The target is the ribonuclease VapC from Haemophilus influenzae.

Target sequence: MLKYMLDTNIVIYVIKRRPLEILSRFNQNAGKMCVSSITVAELYYGAEKSEYPERNIAVIEDFLSRLTILDYQPKHAAHFGNIKAELSKQGKLIGENDIHIAAHARSEGLILVSNNLREFERVIALRTENWV

Starting minibinder sequence: MSDEERERKKREARRLFEELVEKAEEDGESAFSEWVISMLAKLMEELEDMDDEELEKLIRVMKELRGQ

In silico complex, binder last:
């Protein structure tokens, strides 16, 4: 069963930096990891704006083929509204797509894995881990 | 570290990688993801250019993978 959602930043980090310290985690949790379709959109944008779009798309698609991609749906959007309103009241908004991804992970009861937890620690009832 | 110690650690890294590949072949895909072995193989191509810190980290990670 799925347990972990990877955020966009850690996916980019893994693809670009080949981090030794995360390989054990990935191997141990094979089959338990997913990404939001919001993350997929961000990855395609990064590839399309790059110097070598076709090469970078191929790299992204190879990586994504090893993971489950979860569709973003109205039930996840309901969590987005709640999270954004709460963060806005506190004057502590984070990036728009980060809010979508947090909403997706929280609504699915998944642990959000990121290499930048400061953005997500403000989201109530979201479990997070940093694997780097 | 000394040049001699560094060469010894490179030999250890090569041995660990061979062990991981062999284990994956014996246990099938479920023991190691194909992607992890592929990433390690790319890093092994860069072994001669790794600094001491990266080399020691690589060895530690491969030992962890071996124990899984």

Every structure and every effect on binding described here comes from calculation rather than experiment.

## Mutant 1

The binder changes W35→D/L65→T are predicted to destabilize the complex severely. In the starting design, W35 on helix 2 lies against target V14, L23, F26, F63 and R66, while L65 on helix 3 meets target S24 and N27. The mutant cannot be placed reliably, so its contacts are unknown. Putting a small charged group into a largely hydrophobic patch is the likelier problem, although the two changes are not separated. The starting design remains the current lead.

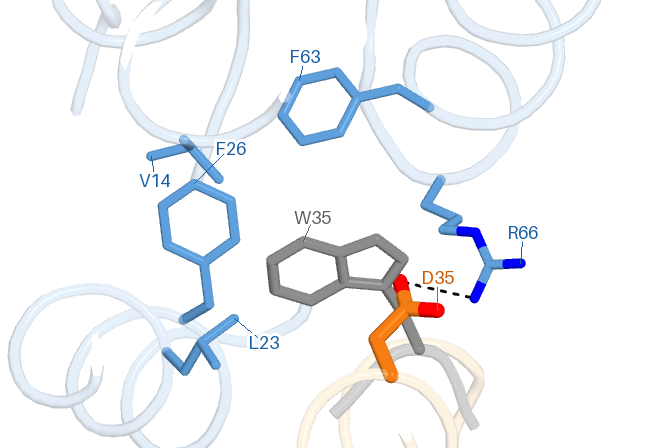
Binder W35→D beside target V14, L23, F26, F63 and R66, with the old side chain gray, the new one orange and target residues blue. Each close-up shows one of several predicted models, with close polar atoms joined by dashes; the description keeps to bonds found in a majority of the models.

## Mutant 2

L58→I/Q68→L is strongly disfavored by the calculation. Binder L58, on helix 3, touches target L20. Q68, at the binder's C-terminus, hydrogen bonds to target S24 and N27 and rests against Q28. Leucine's side chain cannot make those bonds, and isoleucine's branching may alter the fit at L20. The mutant has no trustworthy bound model, so either could be responsible. Neither change is kept.

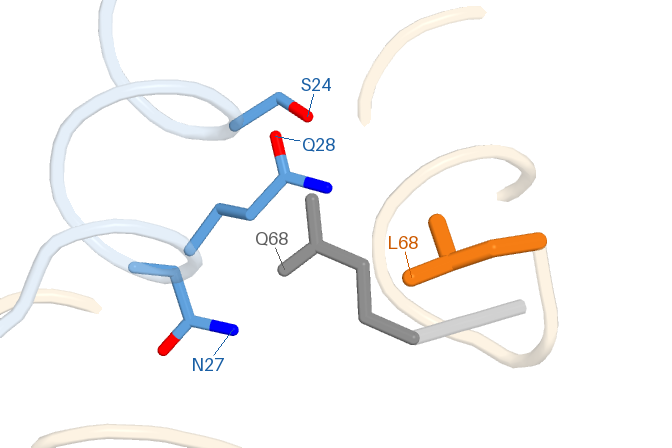
Binder Q68→L near target S24, N27 and Q28, with the mutant laid onto the earlier design's pose.

## Mutant 3

L43→F is predicted to improve binding. This position on binder helix 2 contacts target L20 both before and after, and the larger aromatic ring plausibly covers that hydrophobic side chain more fully. Elsewhere, binder Q68 gains a hydrogen bond to the backbone of target Q28, which may also contribute. This mutant becomes the current lead.

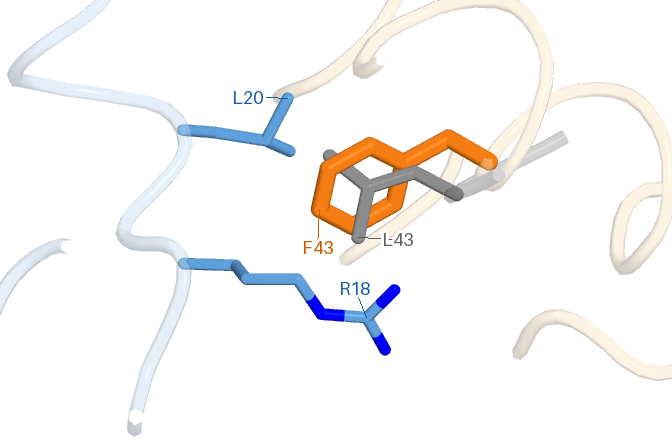
Binder L43→F with target R18 and L20.

## Mutant 4

The calculation strongly favors F32→M/L65→V. In the current lead, F32 on binder helix 2 sits against target F26, A30, M33, R66 and L67. Methionine keeps all of these except L67, and its flexible chain may settle in more easily than a rigid ring. On helix 3, valine retains the contact with target N27, while neighboring binder residues E64 and Q68 now rest against target S24 and N27, respectively. The smaller residue may let this end of the binder sit closer. Credit belongs to the pair, and both changes enter the current lead.

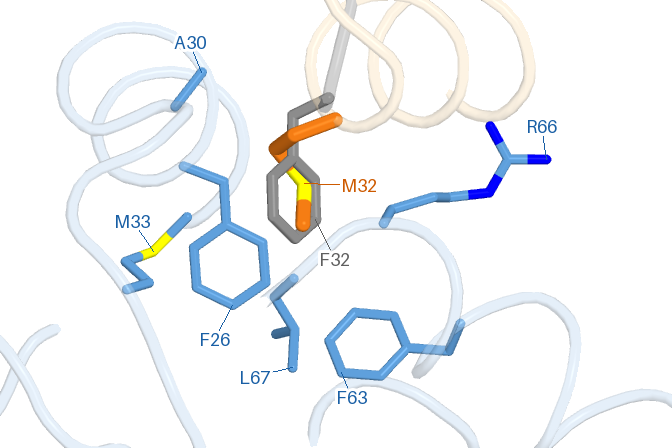
Binder F32→M among target F26, A30, M33, F63, R66 and L67.

## Mutant 5

A31→P/S38→E leaves predicted binding essentially unchanged. Both positions are on binder helix 2. Proline preserves alanine's contact and backbone hydrogen bond with target R66. S38 has no consistent partner, whereas glutamate forms a salt bridge with R66 but also approaches the negatively charged target D62. Attraction and repulsion may cancel. The current lead stands.

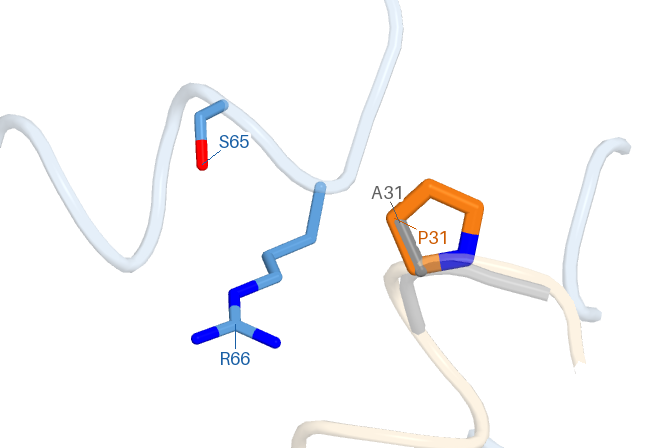
Binder A31→P beside target S65 and R66.

## Mutant 6

M32→W is predicted to impair binding sharply. Tryptophan keeps methionine's partners, adds target F63 and L67, and hydrogen bonds to the backbone of R66. However, binder S33 loses its hydrogen bond to target N27, and binder V65 and Q68 no longer lie snugly against that residue. The bulky ring appears to gain local contacts by disturbing the fit elsewhere, so a residue has to be judged by its effect on the whole interface. M32 stays.

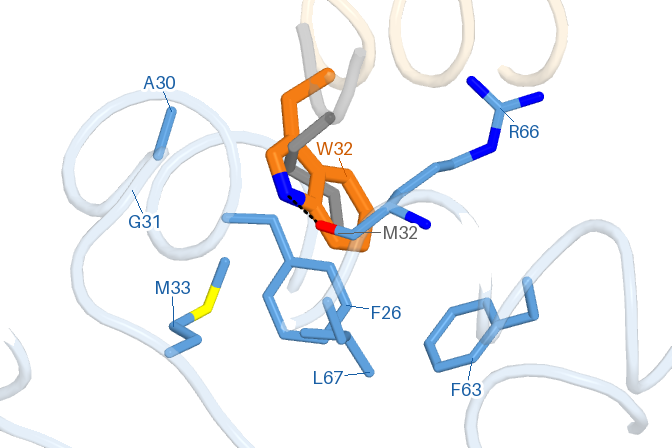
Binder M32→W among target F26, A30, G31, M33, F63, R66 and L67.

## Mutant 7

On its own, S38→E is neither favored nor disfavored by the calculation. As in mutant 5, the binder's glutamate reaches target R66 where serine had no lasting contact, and again it comes close to target D62. A salt bridge may be worth little when it also brings like charges together. Serine is retained.

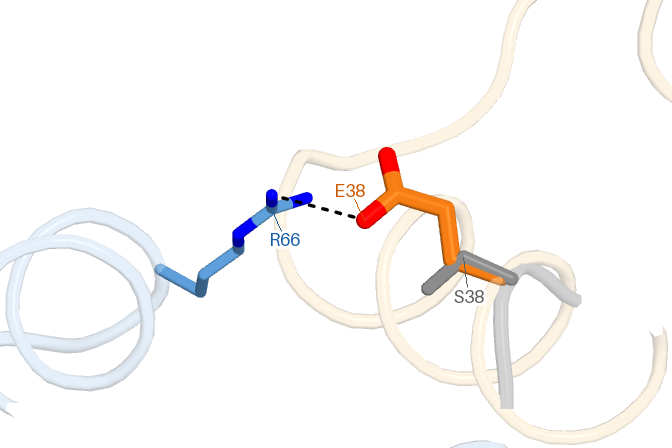
Binder S38→E with target R66.

## Mutant 8

A31→P alone has no appreciable effect on the predicted stability of the complex. The contact and backbone hydrogen bond with target R66 persist. Proline often disrupts helices, but position 31 is at the start of binder helix 2, where its ring is more easily accommodated. Together with mutant 7, this shows that mutant 5 did not conceal a gain offset by a loss. The current lead keeps alanine.

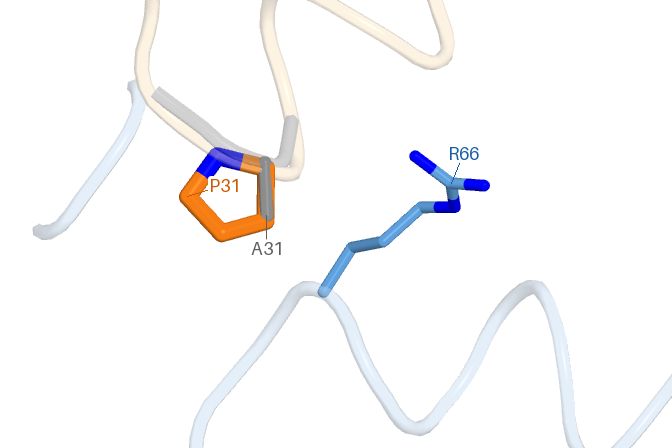
Binder A31→P with target R66.

## Mutant 9

With S33→E/M39→R, predicted binding stays about level. On binder helix 2, position 33 trades its hydrogen bond to target N27 for contact with target A30. M39 lies against target R18 and L23, and arginine keeps the L23 contact, presumably through its hydrocarbon stem, while bringing positive charge near R18. Meanwhile, binder K42 is no longer close to R18, so one repulsion may simply replace another. Neither change is carried forward.

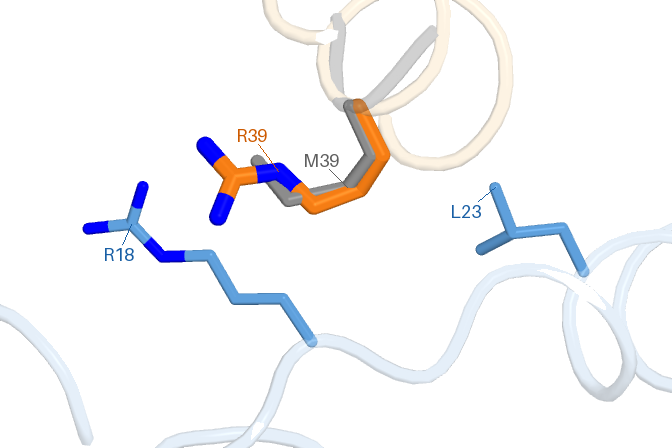
Binder M39→R near target R18 and L23.

## Mutant 10

A31→W is predicted to destabilize the complex substantially. Tryptophan touches target S65 and R66, but the backbone hydrogen bond to R66 disappears, and binder Q68 loses its close fit against target N27. Alanine and proline both preserve that backbone bond, which suggests that this position needs a compact residue so the main chain can approach the target. The change is dropped.

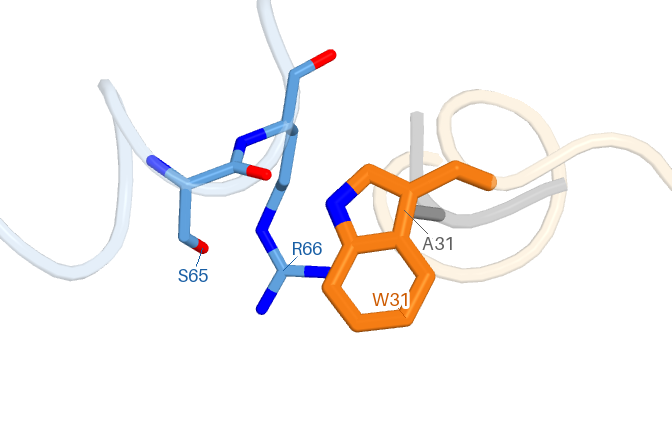
Binder A31→W beside target S65 and R66.

## Mutant 11

K42→E/E56→A makes little difference to the calculation. K42, on binder helix 2, holds a positive charge near target R18, and glutamate turns that repulsion into a salt bridge. Position 56, on helix 3, has no persistent target contact as either residue. The improved charge pairing brings no evident benefit in this combination, and the current lead is unchanged.

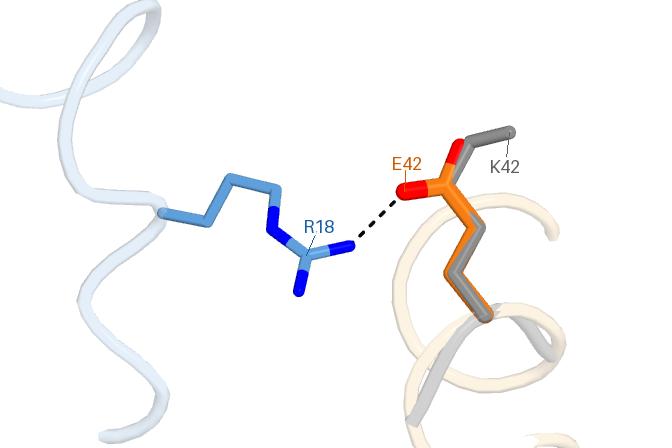
Binder K42→E with target R18.

## Mutant 12

S30→D is predicted to be about neutral for binding. Binder S30, in the loop before helix 2, only grazes target A30, and aspartate makes fuller contact with it. Elsewhere, binder M39 loses contact with target R18. These small shifts may balance, and an alanine side chain offers aspartate's charge no partner. S30 is kept.

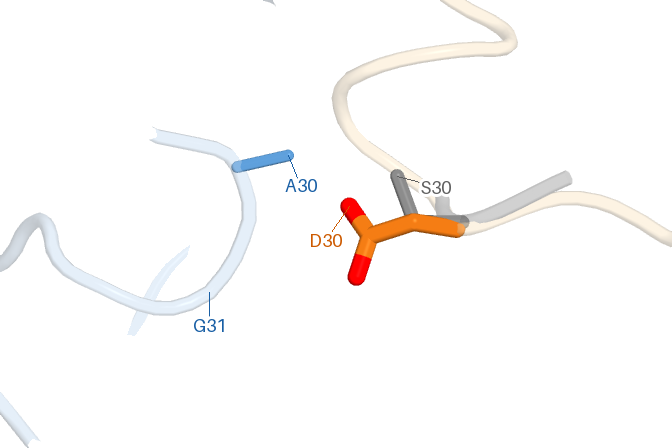
Binder S30→D near target A30 and G31.

## Mutant 13

The calculation heavily disfavors E34→W/V36→W, both on binder helix 2. Position 34 only brushes target R66 with either side chain. W36 keeps valine's contacts with target L23 and N27 and adds a hydrogen bond to N27, while binder V61 gains contact with L23. Against this, binder S33 loses its hydrogen bond to N27, and binder E64 loses both its bond and its contact with target S24. Crowding at position 36 is a plausible cause, but it is not tested alone. Both changes are discarded.

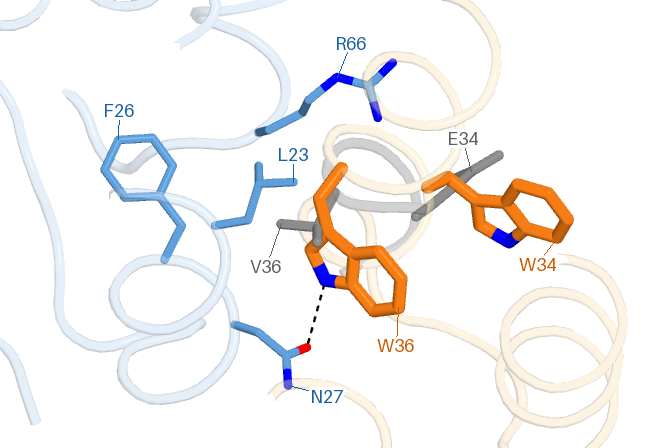
Binder E34→W/V36→W with target L23, F26, N27 and R66.

## Mutant 14

By itself, K42→E leaves the complex about as stable as the current lead in the prediction. The binder's glutamate again replaces a repulsion with a salt bridge to target R18, so E56→A was not masking a gain in mutant 11. R18 lies in a loop, where mobility and competition from water could limit the value of an ion pair, though the contacts alone do not explain the result. Lysine stays.

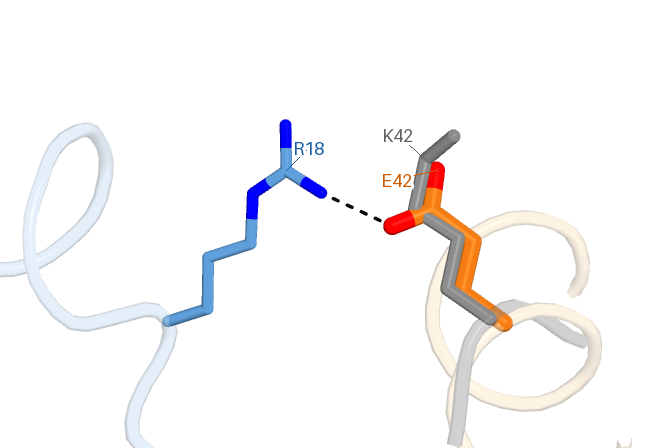
Binder K42→E beside target R18.

## Mutant 15

Q68→N is predicted to impair binding. In the current lead, the binder's terminal glutamine hydrogen bonds to the side chains of target S24 and N27 and to the backbone of S24 and Q28. Asparagine has the same amide group on a chain one carbon shorter, yet it holds no stable contact with the target. Reach therefore seems to matter as well as polarity. Q68 is retained.

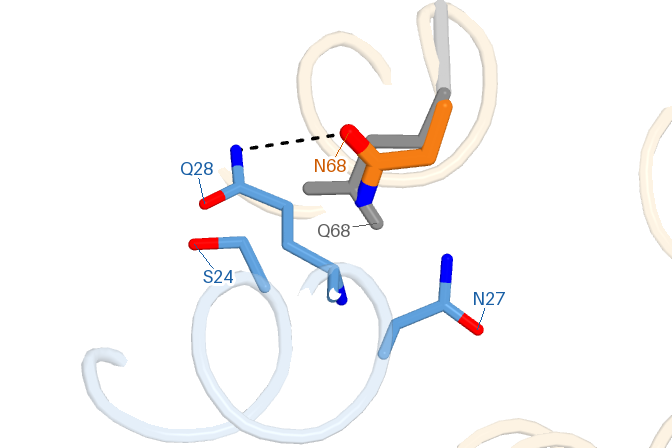
Binder Q68→N near target S24, N27 and Q28.

## Mutant 16

E34→D/Q68→R is predicted to destabilize the complex greatly. Binder position 34 remains in only marginal contact with target R66, while arginine at 68 loses the whole network with target S24, N27 and Q28. Arginine is long enough, but its side chain can only donate hydrogen bonds, whereas glutamine's also accepts them. Position 68 is the likelier culprit, given mutant 15, although E34→D may contribute. Neither change is adopted.

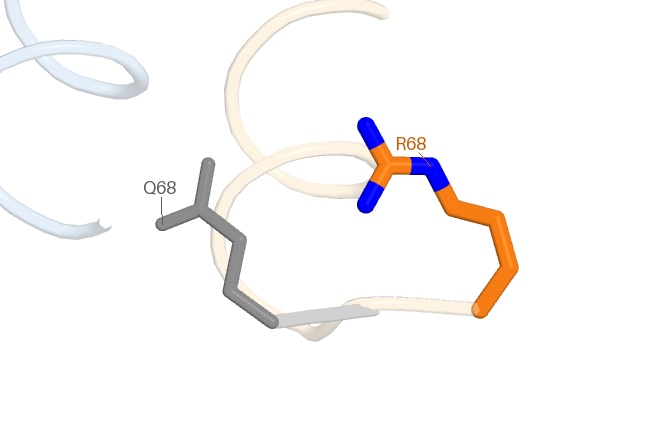
Binder Q68→R, with the old binder laid onto the new pose and no target residue close enough to be drawn.

## What the predictions favor

The best design is mutant 4, which carries F32→M/L43→F/L65→V and is predicted to bind much better than the starting design, with a confidently modelled interface.

Final sequence: MSDEERERKKREARRLFEELVEKAEEDGESAMSEWVISMLAKFMEELEDMDDEELEKLIRVMKEVRGQ

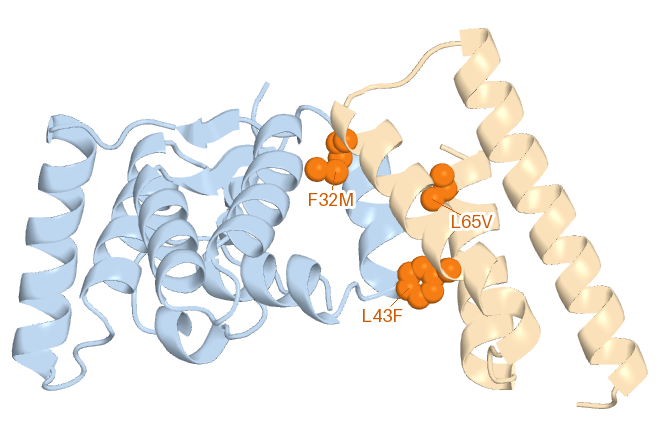
The whole final complex, with the target pale blue, the binder pale orange and the side chains that differ from the start as orange spheres.

The predictions favor a hydrophobic face on binder helices 2 and 3, with side chains sized to their sites. W35 covers the target patch around V14, L23, F26 and F63, and binder V36, M39 and L40 meet target L23. Target L20 is surrounded by binder F43, K57, L58 and V61, with phenylalanine preferred over leucine at 43. Flexible methionine at binder position 32 and small valine at 65 are favored as a pair.

The polar part of the interface centers on target S24, N27 and Q28. Glutamine at binder position 68 appears to have the length and hydrogen-bonding pattern this site needs, supported by binder S33 and E64. At position 31, a compact alanine or proline preserves the backbone bond to target R66.

The calculations argue against tryptophan at binder position 31 or 32 and asparagine at 68. Aspartate at 35, tryptophan at 36, and leucine or arginine at 68 are also suspect, though each appears only alongside another change. New salt bridges to target R18 or R66 bring no predicted gain, so a well-fitted hydrophobic surface and intact hydrogen bonds around target N27 take priority over added charge pairs.